The target was the 16S rRNA (guanine(966)-N(2))-methyltransferase RsmD from Gammaproteobacteria, represented by this sequence: MGGQWRGRKLPVPDSPGLRPTTDRVRETLFNWLAPVIVDAQCLDCFAGSGALGLEALSRYAAGATLIEMDRAVSQQLIKNLATLKAGNARVVNSNAMSFLAQKGTPHNIVFVDPPFRRGLLEETINLLEDNGWLA

The starting binder was a nanobody (VHH): QVQLVESGGGLVQAGGTLKLSCAASGSIGDFNRMAWYRQAPGKQRELVASITRSGRTYYADSVKGRFTISKDNAENTLYLRMNSLKPEDTAVYYCKAVKGTGVLLSPYWGQGTQVTVSS

Structure prediction before any mutation:
Amino acid sequence: MGGQWRGRKLPVPDSPGLRPTTDRVRETLFNWLAPVIVDAQCLDCFAGSGALGLEALSRYAAGATLIEMDRAVSQQLIKNLATLKAGNARVVNSNAMSFLAQKGTPHNIVFVDPPFRRGLLEETINLLEDNGWLA
Amino acid sequence: QVQLVESGGGLVQAGGTLKLSCAASGSIGDFNRMAWYRQAPGKQRELVASITRSGRTYYADSVKGRFTISKDNAENTLYLRMNSLKPEDTAVYYCKAVKGTGVLLSPYWGQGTQVTVSS
């Protein structure tokens, strides 16, 4: 991670379907986000290991909500946030479609990286817009 | 960078009709979703209508049956036809477009166009 947690290494569970995000992809994205990430409210819809949501927090986002359906992955995310003393983060162990179907609050930055991008991407965008999750 | 420019606002009598346009600087076929929002003085911005890439539409209850959202991919323009206008429809109307790029979901906003409905 860049930012305040540069060089920290955190456990990642060996869970079926958990997809790694490479350091290069993450670095490129957050270089693009640098002008807008500080004090942003971030939403990571398919958090996985938390690579995107944790990076946002490391770069001084105001907060992050990390949605992850797998219980073991969610528990590791909670543990990693505790290790980092990240009080401005929330792990939601839920199906993303179910969670986003309720009324939300606007988020400045939203990550959508589903395991099956086509189909799920469109449905996720619709829920985000219909229920007020994207500013 | 995407630019959205609204036009077609103005002053209209109650019961009247207006058609708003939102011209995009790039291809609107690339957007996952486009929408109209409005903000009346002293109120929060609210969703009025939206349209997906495939053409599926949504309308707020307050405008159902009176407003129609549409788009023209060849002209790169989003439309809002507003019929049977009421004074409570008075607001600044904003165009919004949403595009997924990699894992980031990017919103784009226009500057707004004023609609005033007189009784």
């Amino acid at each position: 991670m860049g930012g305040q947690w540069r060089g920290r290494k955190l456990p990642v569970p060996d869970s079926p379907g958990l997809r790694p995000t490479t350091d290069r992809v993450r670095e490129t994205l957050f270089n693009w986000l640098a002008p807008v990430i500080v004090d942003a409210q971030c939403l990571d819809c398919f958090a996985g290991s938390g690579a995107l949501g944790l990076e946002a927090l490391s770069r001084y986002a105001a907060g992050a909500t990390l949605i992850e359906m797998d219980r073991a992955v969610s528990q590791q995310l909670i543990k990693n946030l505790a290790t980092l003393k990240a009080g401005n983060a929330r792990v939601v162990n839920s199906n993303a479609m179910s969670f986003l179907a309720q009324k939300g609050t606007p988020h400045n930055i939203v990550f959508v990286d589903p395991p099956f991008r086509r189909g799920l991407l469109e449905e996720t965008i619709n829920l985000l817009e219909d229920n007020g999750w994207l500013a | 960078q995407v630019q959205l420019v609204e036009s077609g606002g103005g002053l209209v009598q109650a019961g009247g009709t207006l058609k708003l346009s939102c011209a995009a600087s790039g291809s609107i076929g690339d957007f996952n979703r486009m929408a109209w929002y409005r903000q009346a003085p002293g109120k929060q911005r609210e969703l009025v209508a939206s349209i997906t890439r495939s053409g599926r539409t949504y309308y707020a209850d307050s405008v159902k049956g009176r407003f129609t959202i549409s788009k023209d991919n060849a002209e790169n323009t989003l439309y809002l036809r507003m019929n049977s206008l009421k004074p409570e429809d008075t607001a600044v109307y904003y165009c919004k477009a949403v595009k997924g790029t990699g894992v980031l979901l990017s919103p784009y906003w226009g500057q707004g166009t004023q609609v005033t409905v007189s009784s």

The site combined a hydrophobic surface around the target strand containing Val110 and Phe111 with an acidic helix bearing Glu122, Glu129 and Asp130. In the binder's CDR3, Val103 and Leu105 made backbone hydrogen bonds to target Val112 and Val110, respectively, while Leu104 lay against target Leu29, Leu33 and Phe111. Along the helix, binder Arg53, Lys96 and Arg33 formed salt bridges with target Glu122, Glu129 and Asp130, in that order.

Residues are numbered sequentially along each chain, not by an antibody scheme. All structures and outcomes here were computed, and none was measured in an assay.

## Mutant 1: K96M and V103L

With K96M and V103L in CDR3, predicted binding was far weaker than for the starting design. Methionine could not reproduce the salt bridge from binder Lys96 to target Glu129, and leucine enlarged a side chain that had rested on target Leu52 and Asp113. The mutant could not be placed reliably on the target, and neither substitution could be blamed alone.

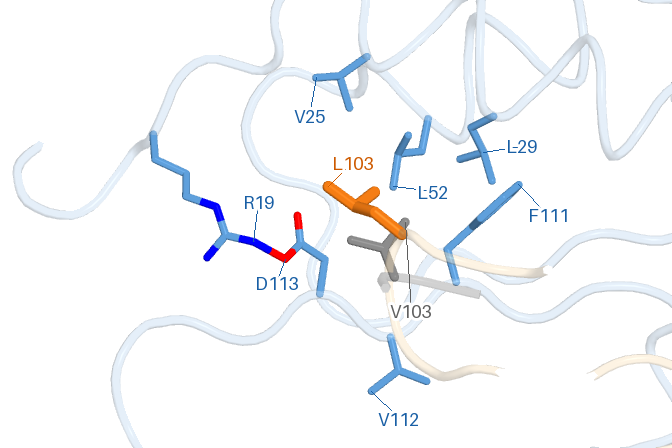
V103L near target Leu52, Val112 and Asp113, with the old side chain gray, the new one orange and target residues blue. The close-ups each come from a single predicted structure, whose polar contacts are dashed; the text goes by what most predictions agree on, which may be fewer bonds.

## Mutant 2: G102L

The single substitution G102L scored far below the starting design. Binder Gly102 had only grazed target Val112, so there was little contact to lose, yet no dependable binding arrangement emerged. The loop may have needed glycine's flexibility or lacked room for leucine.

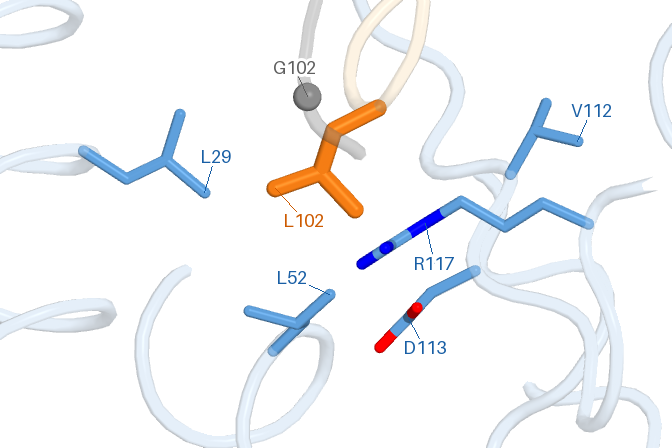
G102L near target Val112, Asp113 and Arg117.

## Mutant 3: S50N and V103S

Combining S50N in CDR2 with V103S left the mutant far behind the starting design in the prediction. Binder Ser50 had been at the edge of contact with target Asp130, and binder Val103 had met target Leu52 and Asp113. The new complex was too uncertain for its contacts to explain the loss.

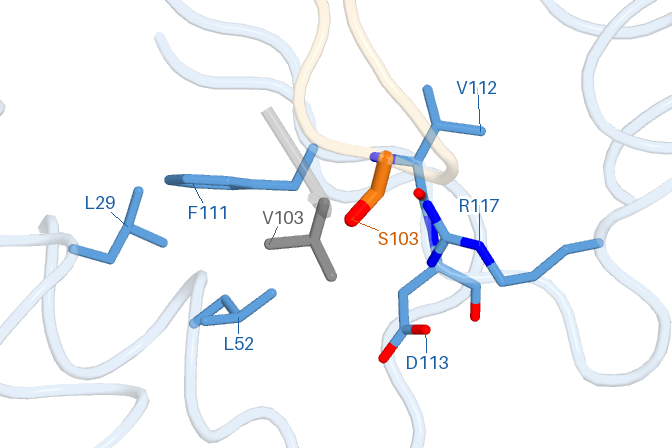
V103S laid onto the earlier design's pose, near target Leu52 and Asp113.

## Mutant 4: S50G, L104E and L105F

The mutant carrying S50G, L104E and L105F was far inferior by the score, and the starting design remained the running best. Binder Leu104 and Leu105 had both occupied hydrophobic surfaces, the latter among target Val110, Val112, Ile125 and Leu134. Burying a charge or fitting a larger ring could each have been costly, but there was no trustworthy model to distinguish these possibilities.

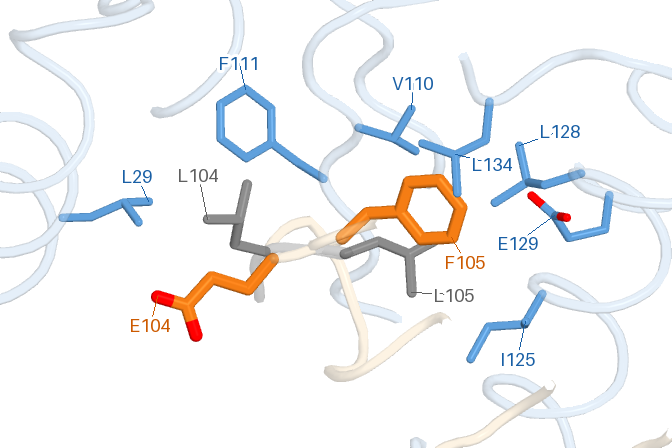
L105F and L104E laid onto the earlier design's pose, near target Val110, Phe111 and Ile125.

## Mutant 5: R53S, G100L and T101E

R53S, G100L and T101E together gave stronger predicted binding and became part of the running best. Binder Leu100 reached target Leu121, where glycine had made no lasting contact. Binder Ser53 gave up the salt bridge to target Glu122, Glu101 in the binder found no steady partner, and some other CDR3 contacts lapsed. The new hydrophobic contact plausibly outweighed these losses, although G100L was not tested alone.

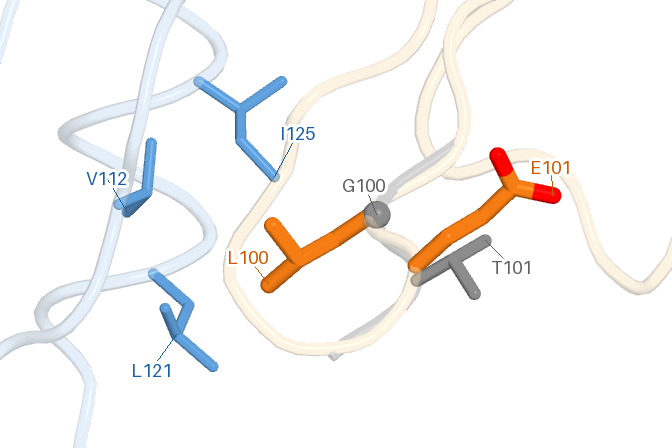
G100L and T101E with target Val112, Leu121 and Ile125.

## Mutant 6: L100I, G102S and L105V

A mutant with L100I, G102S and L105V scored below the running best. Binder Ile100 kept target Leu121 and added Val112 and Ile125, while binder Ser102 touched target Trp32. The shorter binder Val105 retained its backbone hydrogen bond but exchanged packing against target Ile125 for Val110 and Val112. These contacts did not readily explain the decline.

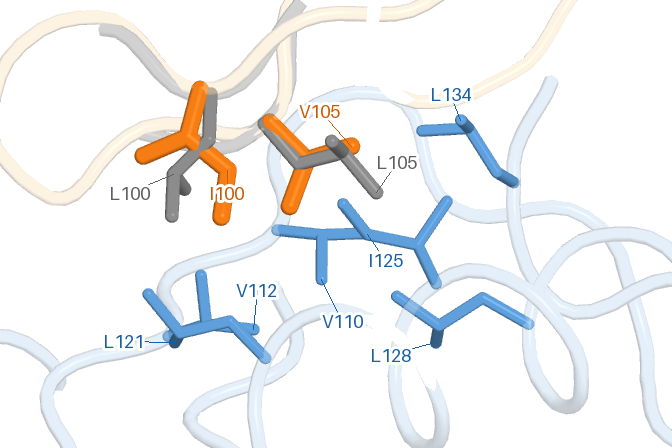
L105V and L100I with target Val110, Val112, Leu121 and Ile125.

## Mutant 7: R33F, V98E and G102A

Predicted binding became far weaker with R33F, V98E and G102A. In CDR1, Phe33 lay against target Ile125 and Glu129 but lacked arginine's hydrogen bond to target Asn126 and salt bridge to Asp130. Binder Glu98 also brought a negative charge close to target Glu129. Both changes probably made the binder a poorer match for the acidic helix.

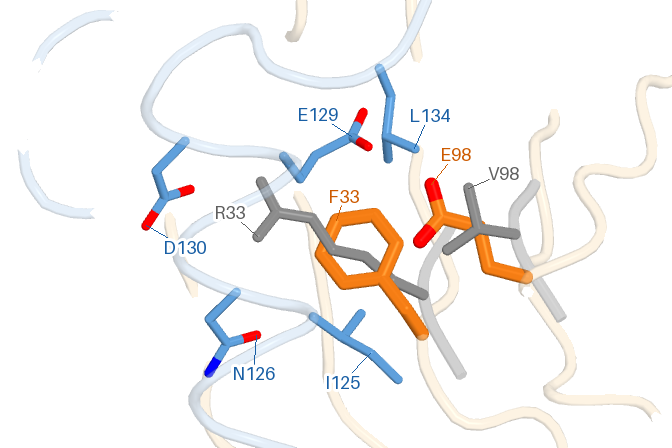
R33F and V98E with target Asn126, Glu129 and Asp130.

## Mutant 8: K96E and V98H

The pair K96E and V98H came out far behind the running best in the prediction. Binder His98 hydrogen-bonded to target Glu129 and touched Leu134, but binder Glu96 replaced a salt bridge with a like charge beside that same glutamate. Repulsion at a former point of attraction was the likely cost.

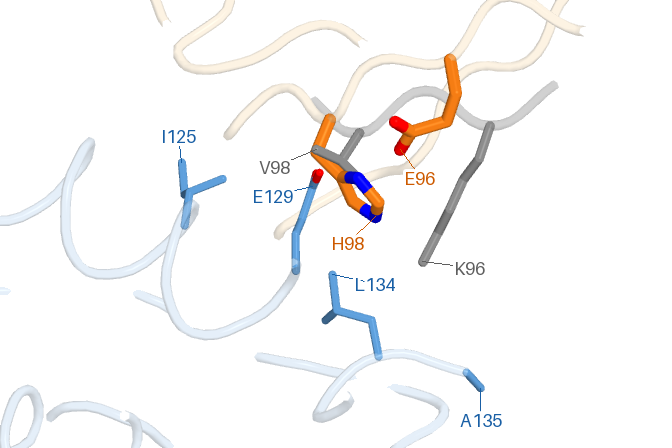
V98H and K96E with target Glu129 and Leu134.

## Mutant 9: M34I and V98L

With M34I and V98L, the mutant scored above the running best and replaced it. Binder Val98 had touched only target Glu129, whereas the longer leucine also reached Ile125 and Leu134. Binder residue 34 had no steady target contact before or after. Fuller hydrophobic packing at position 98 was the simplest explanation, though an indirect contribution from Ile34 remained possible.

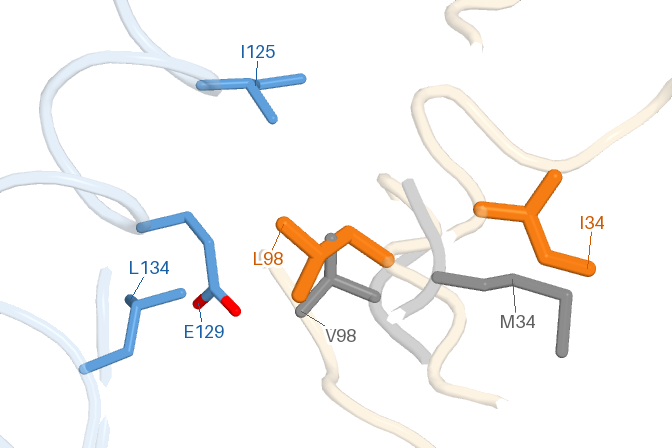
V98L and M34I with target Ile125, Glu129 and Leu134.

## Mutant 10: V103G

V103G left predicted binding about the same and was not carried forward. Glycine lost valine's packing against target Leu52 and Asp113 but preserved the backbone hydrogen bond to Val112, while binder Leu104 gained contact with target Leu29. This suggested that the backbone mattered more than the side chain at position 103.

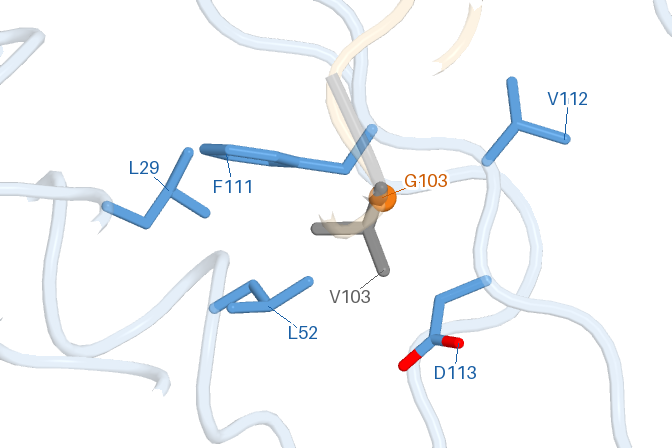
V103G with target Leu52, Val112 and Asp113.

## Mutant 11: S53V, S54R and E101R

The combination of S53V, S54R and E101R was inferior to the running best by the score. Binder Arg54 made a salt bridge to target Glu122 in place of serine's hydrogen bond, but binder Thr52 lost its hold on that glutamate. Binder Val53 and Arg101 had no stable partners, whereas Glu101 in the running best lay against target Trp32. The added charge pairing apparently did not repay these losses.

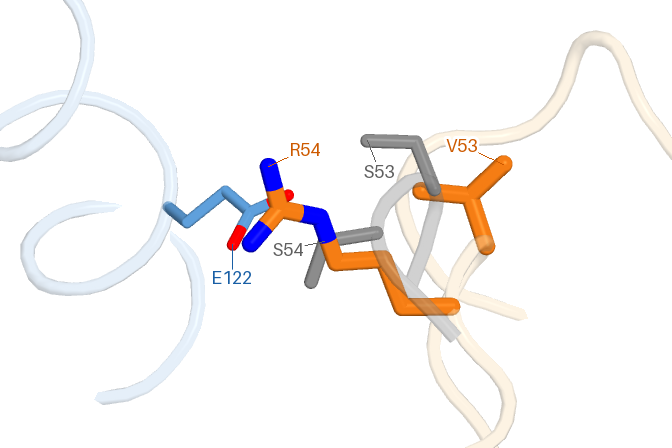
S54R and S53V with target Glu122.

## Mutant 12: K96Y

On its own, K96Y made predicted binding far weaker. Binder Tyr96 still touched target Glu129 and hydrogen-bonded to it, but the salt bridge was gone, as was the contact between binder Leu98 and that glutamate. A bulky neutral donor seemed a poor replacement for lysine's positive charge, consistent with the earlier mutants containing K96M and K96E.

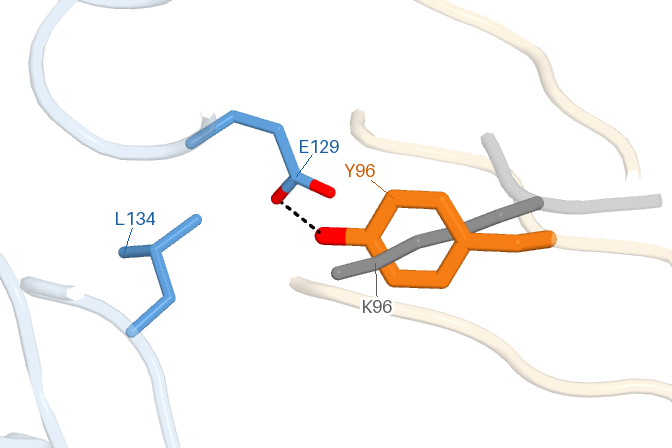
K96Y with target Glu129 and Leu134.

## Mutant 13: L104I and L105F

Together, L104I and L105F scored far below the running best. Binder Leu104 had contacted target Leu33 and Phe111, and binder Leu105 had contacted target Val112, Ile125 and Leu134. Both replacements were hydrophobic, yet no convincing complex was predicted, pointing to a problem of size or shape.

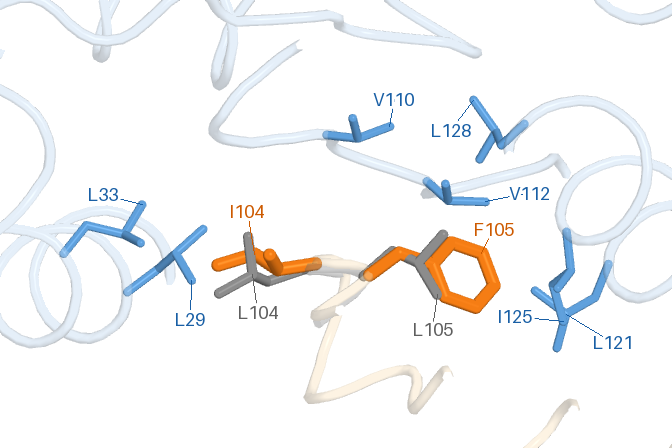
L105F and L104I near target Leu33, Val110 and Ile125.

## Mutant 14: Y58K

Y58K in CDR2 came out ahead in the prediction and joined the running best. Binder Tyr58 had made no persistent target contact, whereas lysine formed a salt bridge with target Asp130. With no other substitution involved, the gain most likely came from this extra charge pair on the acidic helix.

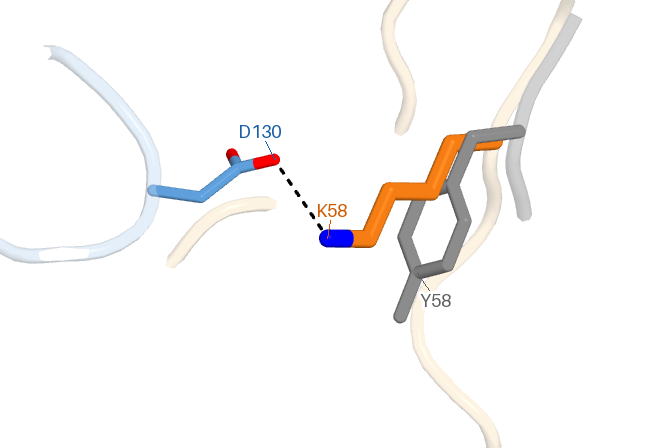
Y58K with target Asp130.

## Mutant 15: L104I

L104I alone scored about level with the running best and was not retained. Binder Ile104 kept target Leu33 and Phe111 and added Leu29 and Trp32, while binder Glu101 and Leu105 lost contact with target Trp32 and Val112, respectively. This tolerance of isoleucine implicated L105F in the decline of mutant 13.

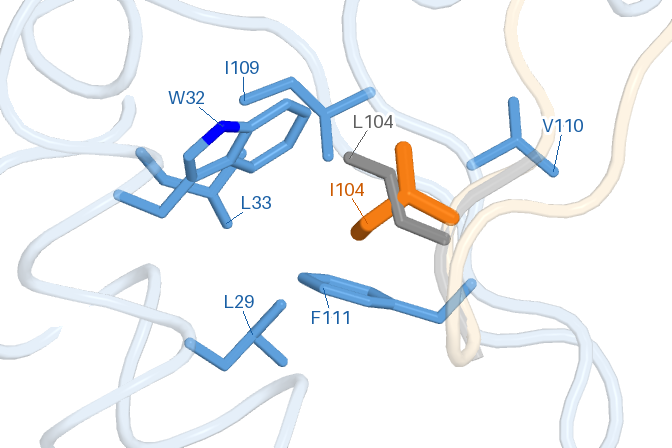
L104I with target Leu29, Trp32, Leu33 and Phe111.

## Mutant 16: L98Y and L105F

Introducing L98Y and L105F produced a mutant far inferior by the score. Binder Tyr98 hydrogen-bonded to target Glu129 but lost Ile125, and binder Phe105 traded target Val112 for Leu128. The salt bridge from binder Lys96 to target Glu129 disappeared, along with the hydrogen bond from binder Arg33 to target Asn126. The larger rings may have displaced these polar partners.

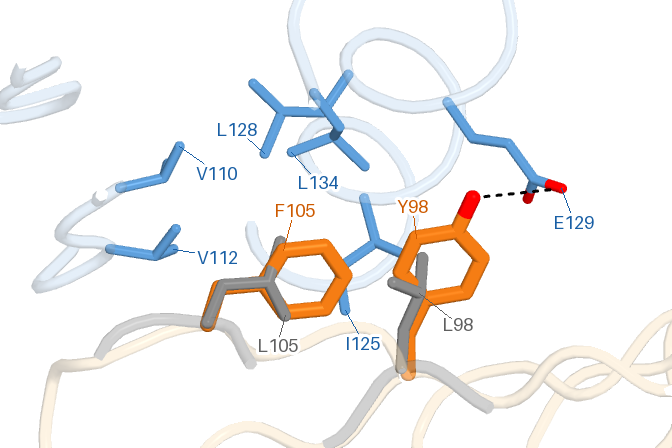
L105F and L98Y with target Ile125, Leu128, Glu129 and Leu134.

## Mutant 17: S54R, K96H and E101F

For S54R, K96H and E101F, predicted binding was far weaker than for the running best. Binder His96, shorter than lysine and usually neutral, touched target Glu129 without a salt bridge. Binder Arg54 scarcely reached target Glu122, and binder Phe101 lost contact with target Trp32. The K96Y result made position 96 the leading suspect, though each substitution could have contributed.

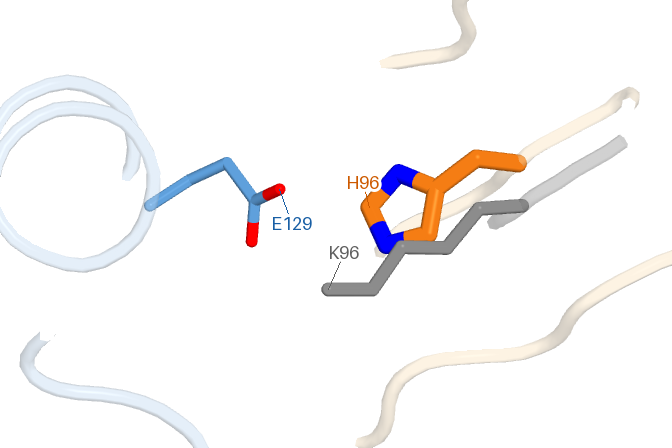
K96H with target Glu129.

## Mutant 18: S54W and K58R

S54W with K58R fell behind the running best in the prediction. Binder Arg58 preserved the salt bridge to target Asp130, while binder Trp54 lay against target Leu121 and Glu122 without serine's hydrogen bond. Losing that small polar side chain was the more likely cause, but the substitutions were not separated.

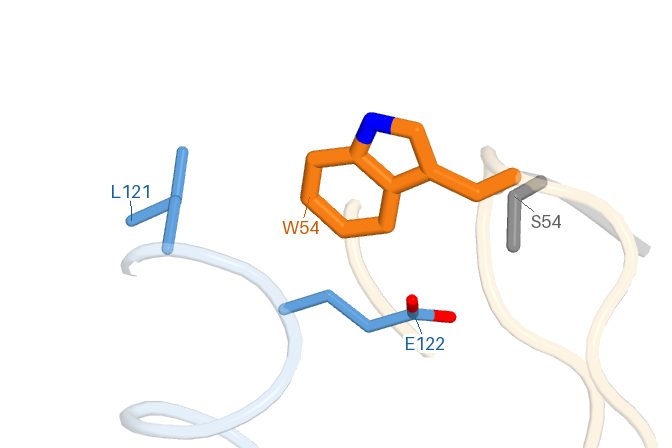
S54W with target Leu121 and Glu122.

## The resulting design

The overall best was mutant 14, which carried R53S, G100L, T101E, M34I, V98L and Y58K and had far stronger predicted binding than the starting design.

Its sequence was: QVQLVESGGGLVQAGGTLKLSCAASGSIGDFNRIAWYRQAPGKQRELVASITSSGRTKYADSVKGRFTISKDNAENTLYLRMNSLKPEDTAVYYCKALKLEGVLLSPYWGQGTQVTVSS

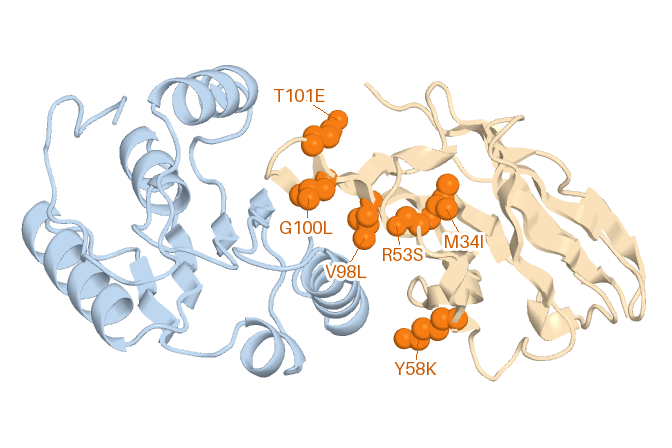
The whole final complex, with the target pale blue, the binder pale orange and side chains that differ from the start as orange spheres.

Along the target's acidic helix, the predictions favored well-placed positive charges: binder Lys96 against target Glu129, and binder Arg33 and Lys58 against target Asp130. Every mutant that replaced Lys96 scored far below its parent. Target Glu122 was met by hydrogen bonds from binder Thr52 and Ser54 and a salt bridge from binder Arg56.

On the hydrophobic surface, they favored aliphatic side chains in CDR3. Binder Leu98 and Leu105 covered target Ile125 and Leu134, binder Leu100 reached target Leu121, and either leucine or isoleucine at binder position 104 suited target Leu33 and Phe111. Binder positions 103 and 105 supplied backbone hydrogen bonds, with valine or glycine serving about equally at 103.

The predictions argued against replacing binder Lys96 or putting leucine in place of binder Gly102. Less directly, because the evidence came from combined substitutions, they also disfavored acidic side chains at binder positions 98 and 104, aromatic rings at 33, 98 and 105, and large side chains at 54.